Designing a nanobody against DNA N-6-adenine-methyltransferase

Our target is DNA N-6-adenine-methyltransferase, with this sequence: MNTDLMFSSKTDLWYTPIDFYEGLNSEFNFTLDPCSTHKNAKCAKHFTEDDNGLLQNWGGEVVFCNPPYGRVLKEWVKKASDEAKKPNTTVVMLIPARTDTTYFHDYIYNKAKEVRFIRGRLKFGGSKNAAPFPSMVVVF

Our starting nanobody, numbered sequentially along the chain, is: EVQLVESGGGLVQAGGSLRLFCAASGFTISDYWMAWLRQAPGKRREWVALINVDGRTEYADSVKDRFTISRDNAKNTVSLQMNSLKPEDTAIYFCARFFAFGRPLWGQGTQVTVSS

Predicted structure:
Amino acid sequence: MNTDLMFSSKTDLWYTPIDFYEGLNSEFNFTLDPCSTHKNAKCAKHFTEDDNGLLQNWGGEVVFCNPPYGRVLKEWVKKASDEAKKPNTTVVMLIPARTDTTYFHDYIYNKAKEVRFIRGRLKFGGSKNAAPFPSMVVVF
Amino acid sequence: EVQLVESGGGLVQAGGSLRLFCAASGFTISDYWMAWLRQAPGKRREWVALINVDGRTEYADSVKDRFTISRDNAKNTVSLQMNSLKPEDTAIYFCARFFAFGRPLWGQGTQVTVSS
């Protein structure tokens, strides 16, 4: 594998969601994916829509949370913030970098452990074209 | 159970118009970012239109000013009005509940074929 191509700042347009996940996973060693399907889960331990990850206990896990985007996004951010206060719990979210939102100001700005703004645009899974919005990784 | 069902595909002559529909069940479409994607034979899938919860829309450059995404909250449907169709628009079109990290809920798709 040519790692120079994978990690060059000048080549962010070839940066795919699976490569991006694998980079984060090498750093964090994720154990729980709370908003997935059985087919698309990133972790063996996962919650599906029928399970409703918002109602589940994430305590003691290292969580990768890439939630649905929409009206419920603030609730997922709040859940991540609350669960990360539990012992031995880390939550890493991948969400839109919308600094003008209530979820950013209520739970992230000056409150999250770390915010990483992604240079360039991520591609939608299975899609050849990049998203029309920027993304961020939030560590709680 | 969450489902998306696309319809409205068919054969149309170049320069013509077609409207696609996506019926959602198991969730309220106005609560999510919704998208249309397409996959032409032998090509990778691409997104073509997006509508967010505020009603703002985004389009891929290849379809801008020709396609219009909209939703009908009363019927819980998303539609794609496709005008000035070109042979290059020939594809299976998919409705999706949008995720940036590649985990969209997809429908089965509807075939659109544009003849010259």

Every structure and binding outcome here is a computational prediction, and none has been measured.

Owing to p.Asn52Tyr in CDR2 and p.Ala100Asn and p.Phe101Ile in CDR3, the complex is predicted to strengthen. The binder's Asn100 hydrogen-bonds to the backbone of target Asn66, whereas alanine simply rested against target Tyr69. Phe101 reached a broad patch including target Pro17, Phe20 and Leu94; in the shifted pose, Ile101 meets target Thr16 instead. Tyr52 only grazes the target. We cannot divide the credit, and all three substitutions go forward in what becomes the current lead.

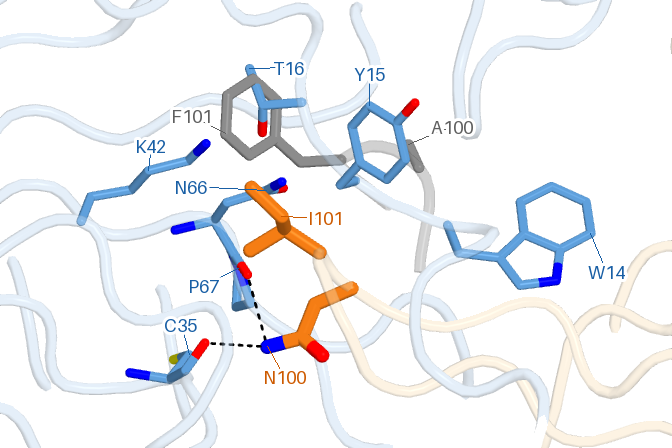
Here are p.Phe101Ile and p.Ala100Asn near target Thr16 and Asn66, with old side chains gray, new ones orange and target residues blue. The close-ups each come from a single predicted structure, whose polar contacts are dashed; the description keeps to bonds found in a majority of the models.

Should p.Gly102Asp be made in CDR3, predicted recognition of the target continues essentially unaltered. Glycine only brushed target Trp14 and Tyr15, while aspartate forms a salt bridge with target Lys42 and a hydrogen bond to target Asn66. But the pose moves, and the binder's Arg44 and Arg45 lose contacts with target Lys128. Gains and losses may cancel, and we keep the current lead.

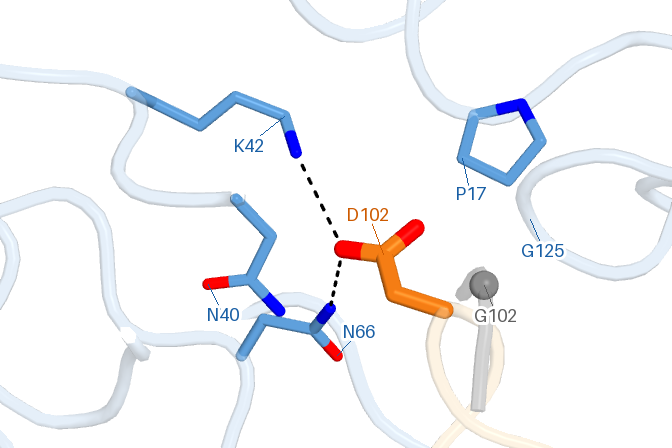
We see p.Gly102Asp near target Lys42 and Asn66, with the old binder laid onto the new pose.

Should the binder carry p.Tyr52Val and p.Arg56Asp in CDR2 with p.Phe99Ile in CDR3, its affinity is expected to fall. Aspartate might have relieved the like-charge pairing of binder Arg56 with target Arg98, but the design also removes the ring of Phe99, which lay against target Pro68. No reliable arrangement of the complex emerges, so we have no new contacts to read.

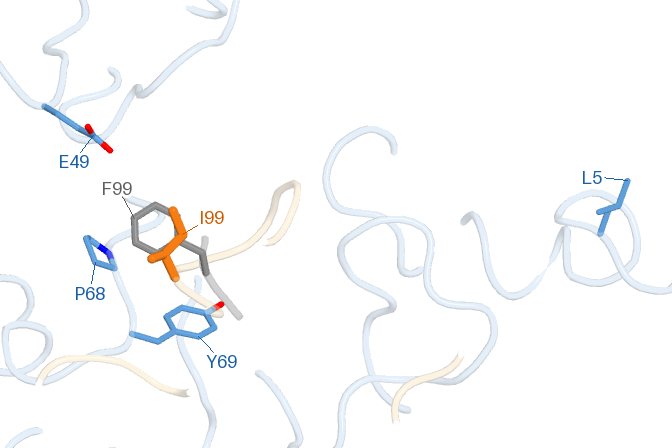
This is p.Phe99Ile beside target Pro68 and Tyr69.

The p.Phe99Glu variant is predicted to bind less tightly than the current lead. Again the placement is uncertain, but this time the substitution stands alone. Aromatic rings stack well on proline, so I infer that a charged carboxylate is a poor replacement against target Pro68.

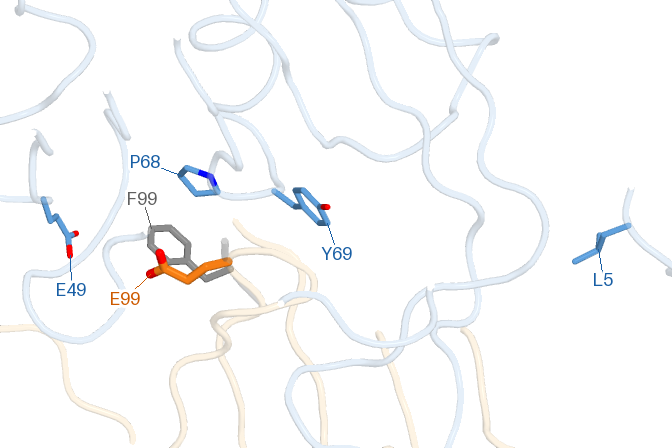
Here p.Phe99Glu appears with target Glu49, Pro68 and Tyr69.

Our calculations indicate that p.Asn100Lys with p.Ile101Phe disfavors complex formation. These CDR3 substitutions replace the amide that bonded to target Asn66 and restore the original ring where isoleucine touched target Thr16. Both side chains grow and may crowd the loop, though without a dependable pose that remains a guess.

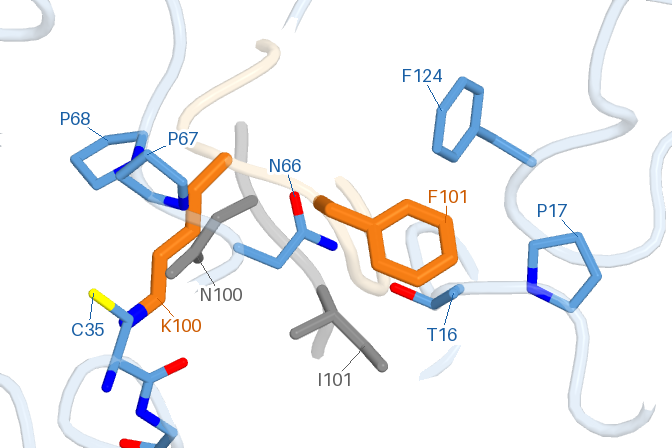
We see p.Ile101Phe and p.Asn100Lys near target Thr16 and Asn66, with the variant laid onto the earlier design's pose.

With p.Asp31Thr in CDR1 and p.Leu50Phe and p.Asp54Ile in CDR2, the binder is predicted to underperform the current lead by a wide margin. Asp31 and Asp54 formed salt bridges with target Arg71 and Arg98, respectively, and Leu50 sat against target Pro132 and Phe133. The variant cannot be placed with confidence. Neutralizing both acids is a plausible cause, but the bulkier residue at 50 could contribute.

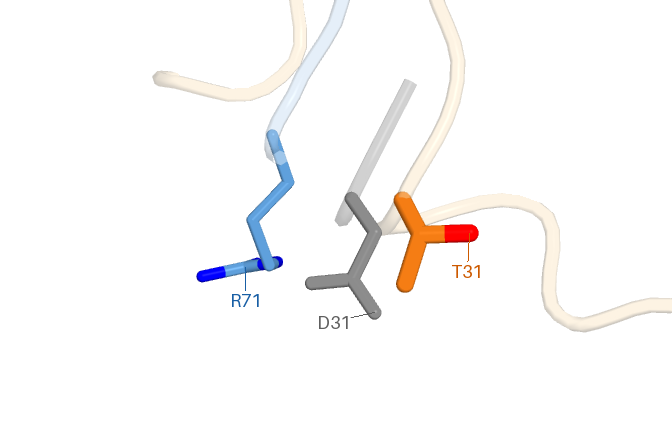
This is p.Asp31Thr beside target Arg71.

Owing to p.Leu105Ile in CDR3, the modelled complex weakens, and its geometry becomes uncertain. The binder's Leu105 had no persistent contact with the target, so contacts do not explain this. Perhaps branching closer to the backbone disturbs the loop's shape.

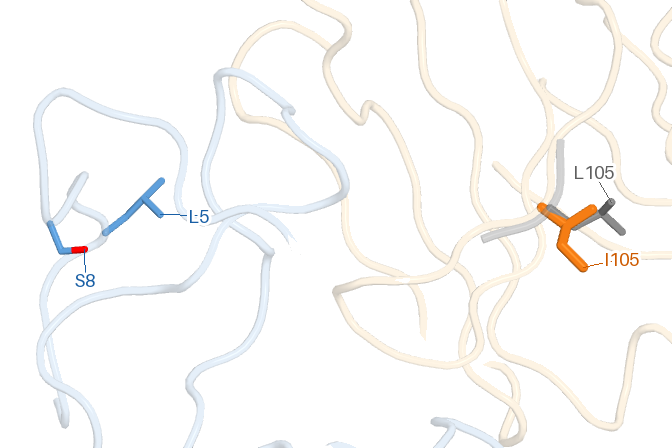
Here p.Leu105Ile appears with target Leu5 and Ser8.

Should p.Trp33Met in CDR1 and p.Pro104Ile in CDR3 be made, predicted recognition improves greatly. Flexible methionine keeps the tryptophan's contacts with target Tyr69, Pro96 and Phe133 but leaves target Arg98, which the binder's Tyr52 now leans on in a shifted pose. Pro104 lay against target Trp14. Ile104 meets target Phe124 and makes a backbone hydrogen bond with target Asp12; unlike proline, it has an amide hydrogen to offer. Either substitution could be responsible, and both enter the current lead.

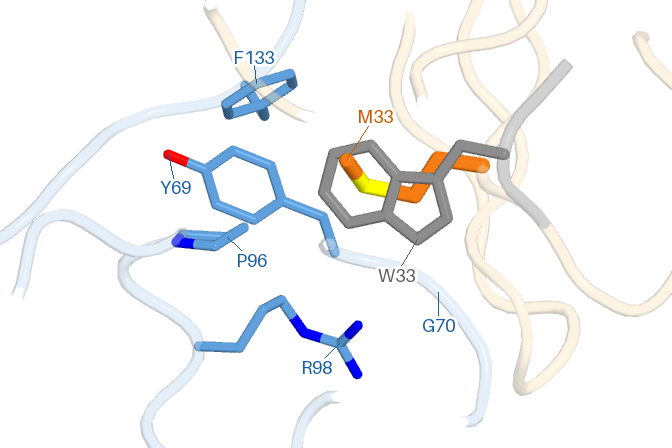
We see p.Trp33Met among target Tyr69, Pro96, Arg98 and Phe133.

Should the binder carry p.Val53Ala in CDR2, its affinity is expected to rise. Valine touched target Gly70 and Arg71, while alanine here touches just Gly70. Elsewhere, binder Trp47 gains target Arg121, and some contacts in and beside CDR3 disappear. The contacts offer no clear explanation, though a small side chain may settle more easily against this target loop. Ala53 joins the current lead.

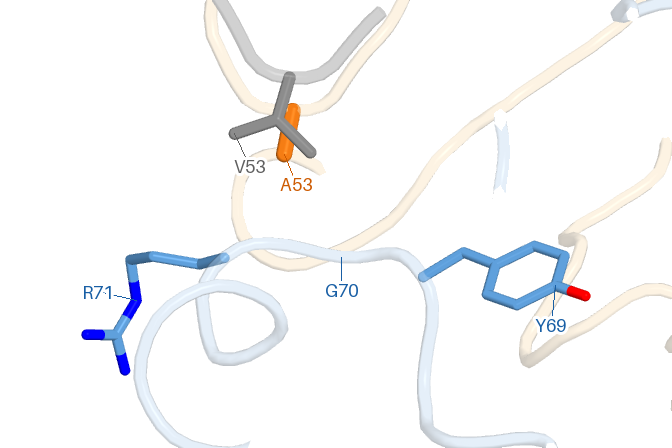
This is p.Val53Ala beside target Gly70 and Arg71.

The variant with p.Arg97Ala, p.Phe99Tyr and p.Ile104Leu, all in CDR3, is predicted to bind far less tightly than the current lead. Tyr99 preserves the contacts with target Pro68 and Tyr69, and Leu104 keeps target Phe124 while adding Trp14. Alanine, however, cannot replace the salt bridge from binder Arg97 to target Asp12. That is the most visible loss, although this design does not isolate it.

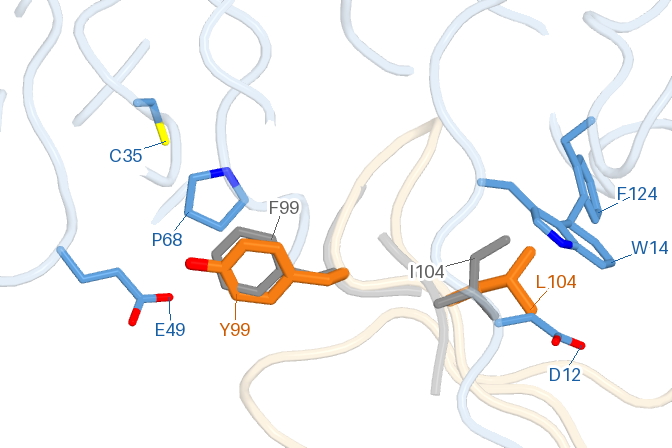
Here are p.Ile104Leu and p.Phe99Tyr with target Trp14, Pro68 and Phe124.

Our calculations indicate that p.Ala53Ile in CDR2, with p.Phe98Tyr and p.Asn100Ile in CDR3, strongly disfavors complex formation. No trustworthy pose results, so we reason from the old contacts. The design adds bulk beside target Gly70, brings a hydroxyl to the nonpolar patch of target Phe124, Pro132 and Phe133, and removes the amide that bonded to target Asn66. Any of these could hurt.

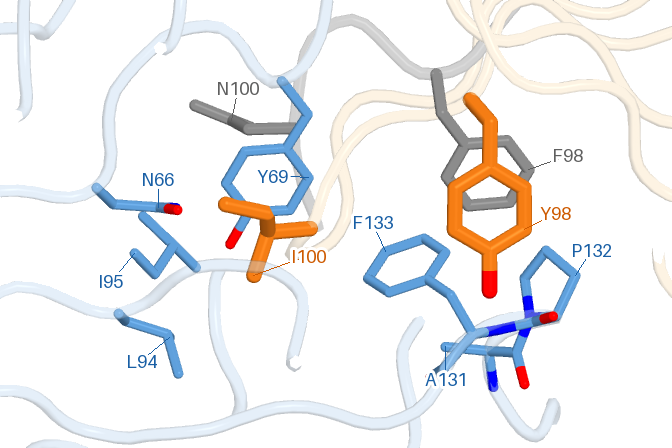
We see p.Asn100Ile and p.Phe98Tyr near target Asn66, Pro132 and Phe133, with the variant laid onto the earlier design's pose.

With p.Ala53Pro in place, the binder is predicted to fall far short of the current lead. Proline still touches target Gly70, but binder Leu50 loses target Phe133, binder Trp47 loses target Arg121, and the binder's own Arg71 comes close to the like-charged target Arg71. I suspect that proline's constrained backbone reshapes CDR2, disturbing contacts well beyond its own.

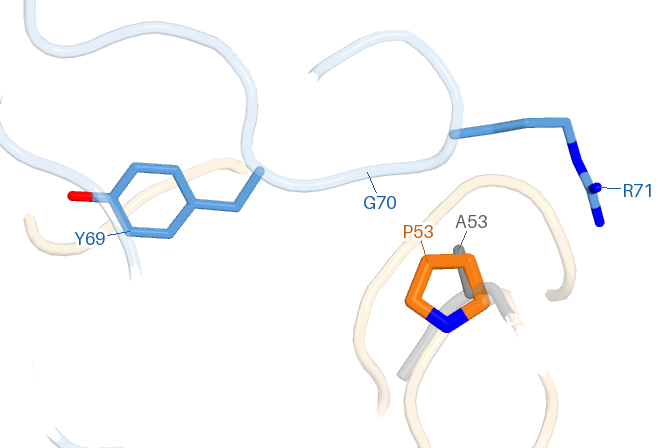
This is p.Ala53Pro beside target Tyr69, Gly70 and Arg71.

Owing to p.Asp54Ser in CDR2 and p.Gly102Pro in CDR3, the modelled complex weakens sharply. Serine gives up the salt bridge with target Arg98 and merely grazes it. Proline loses glycine's backbone hydrogen bond with target Tyr15 and only skims target Pro17 and Phe124. Binder Met33 also leaves target Tyr69. The missing charge and the stiffer loop are both reasonable suspects.

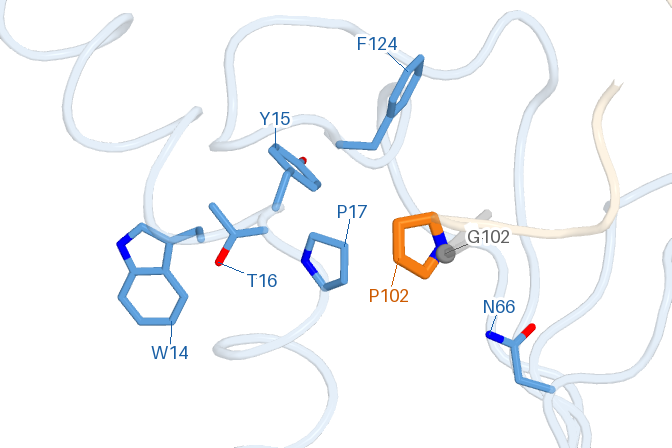
Here p.Gly102Pro appears with target Tyr15, Pro17 and Phe124.

Should p.Met33Glu in CDR1 be made with p.Arg97Asn and p.Gly102Gln in CDR3, predicted recognition deteriorates severely. Glu33 bonds to the backbone of target Gly70 but abandons the rings of target Tyr69 and Phe133. Asn97 loses the salt bridge with target Asp12, and Gln102 moves its backbone hydrogen bond from target Tyr15 to Trp14. The new polar contacts seem poor compensation for the lost packing and charge pairing.

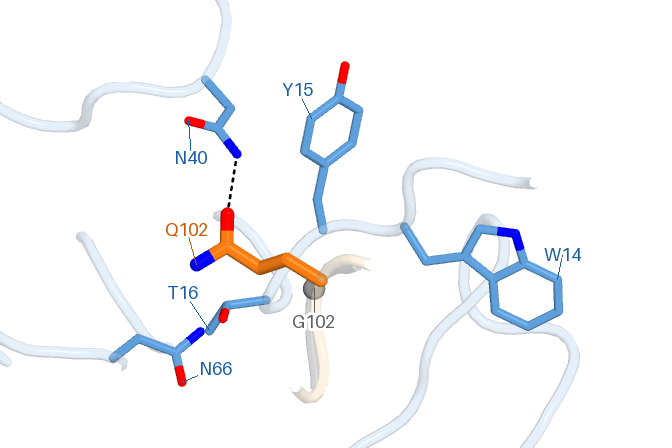
We see p.Gly102Gln near target Trp14, Tyr15 and Asn66.

Should the binder now carry p.Gly102Asp, its affinity is expected to rise. Aspartate trades glycine's backbone bond with target Tyr15 for a hydrogen bond to target Asn66, whose amide suits a carboxylate. This substitution made little difference earlier, when it came with a shift in pose. The intervening substitutions may let the loop accommodate it, and Asp102 enters the current lead.

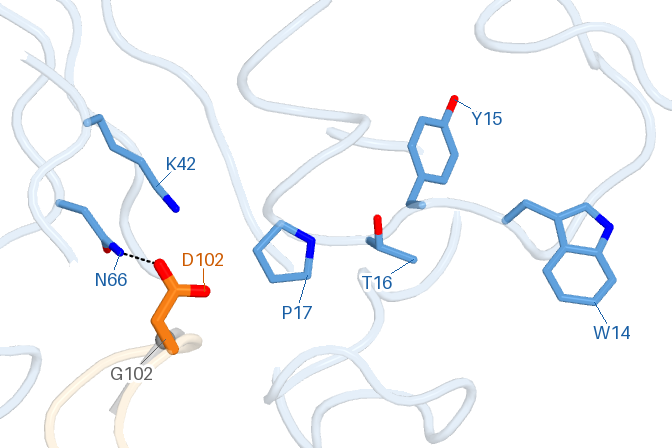
This is p.Gly102Asp with target Tyr15, Lys42 and Asn66.

The variant with p.Asn100Lys and p.Ile104Asp in CDR3 is predicted to bind much less tightly than the current lead. Lysine retains asparagine's contacts with target Asn66 and Tyr69 and also reaches target Cys35 and Pro67. Asp104 still lies against target Phe124, but presents a charge where isoleucine offered hydrocarbon. Burying either new charge could be costly, so extra contacts need not mean a better interface.

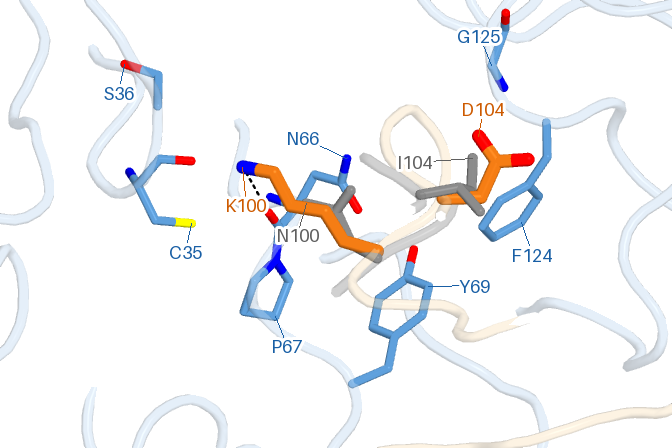
Here are p.Asn100Lys and p.Ile104Asp with target Cys35, Asn66 and Phe124.

Our calculations indicate that p.Arg56Asp in CDR2, with p.Phe98Tyr and p.Arg103Val in CDR3, disfavors complex formation. Asp56 gains a salt bridge with target Arg98, but faces target Asp100, arginine's former partner, so one repulsion replaces another. Tyr98 hydrogen-bonds to target Asn129 while losing target Phe124, and Val103 forfeits the salt bridge with target Glu49. The losses appear to outweigh the gains, and we keep the current lead.

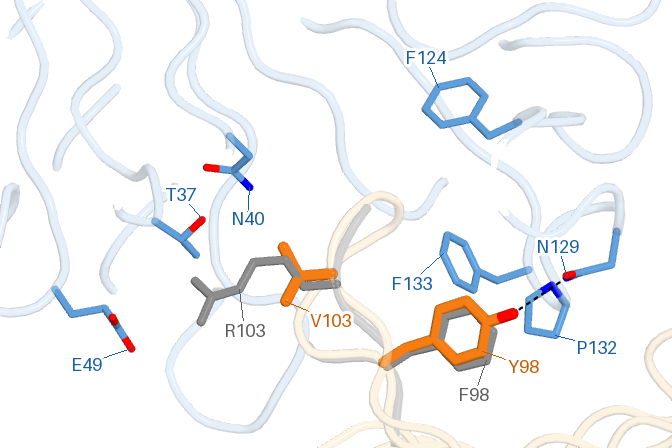
We see p.Phe98Tyr and p.Arg103Val with target Glu49, Phe124 and Asn129.

The best design overall therefore carries p.Trp33Met, p.Asn52Tyr, p.Val53Ala, p.Ala100Asn, p.Phe101Ile, p.Gly102Asp and p.Pro104Ile. It has a confidently modelled interface and is predicted to bind far better than the starting nanobody.

Here is its sequence: EVQLVESGGGLVQAGGSLRLFCAASGFTISDYMMAWLRQAPGKRREWVALIYADGRTEYADSVKDRFTISRDNAKNTVSLQMNSLKPEDTAIYFCARFFNIDRILWGQGTQVTVSS

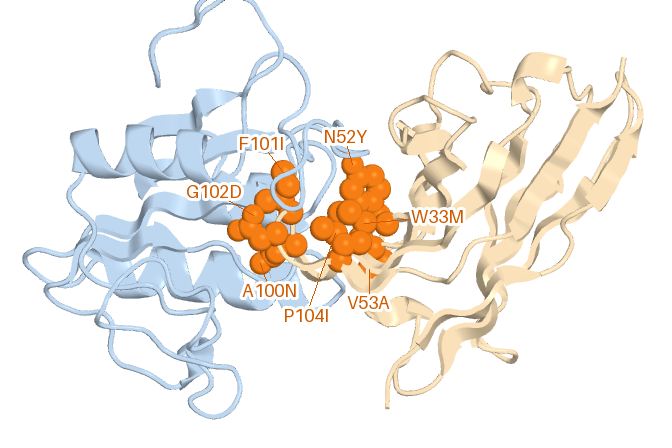
The whole final complex shows the target in pale blue, the binder in pale orange and side chains that differ from the start as orange spheres.

So what does this target want? The predictions favor nonpolar side chains over target Tyr69, Phe124, Pro132 and Phe133, supplied by the binder's Met33, Leu50, Phe98, Ile101 and Ile104, with help from framework Leu37, Trp47 and Trp106. They favor phenylalanine at binder position 99, against target Pro68, and small alanine at 53, beside target Gly70. At target Asn66, they favor compact hydrogen-bonding partners, the binder's Asn100 and Asp102.

Around that core, the favored design pairs charges: binder Asp31 with target Arg71, Asp54 with target Arg98, Arg56 with target Asp100, and Arg103 with target Glu49. It also rests Tyr52 against target Arg98 and retains Arg97, whose replacements both came in much poorer designs.

The clearest things to avoid in the binder, each tested alone, are proline at 53, glutamate at 99 and isoleucine at 105. With less certainty, because these substitutions came in groups, the predictions also argue against removing the paired charges, placing acids at 33 or 104, or using tyrosine at 98, lysine at 100 or proline at 102.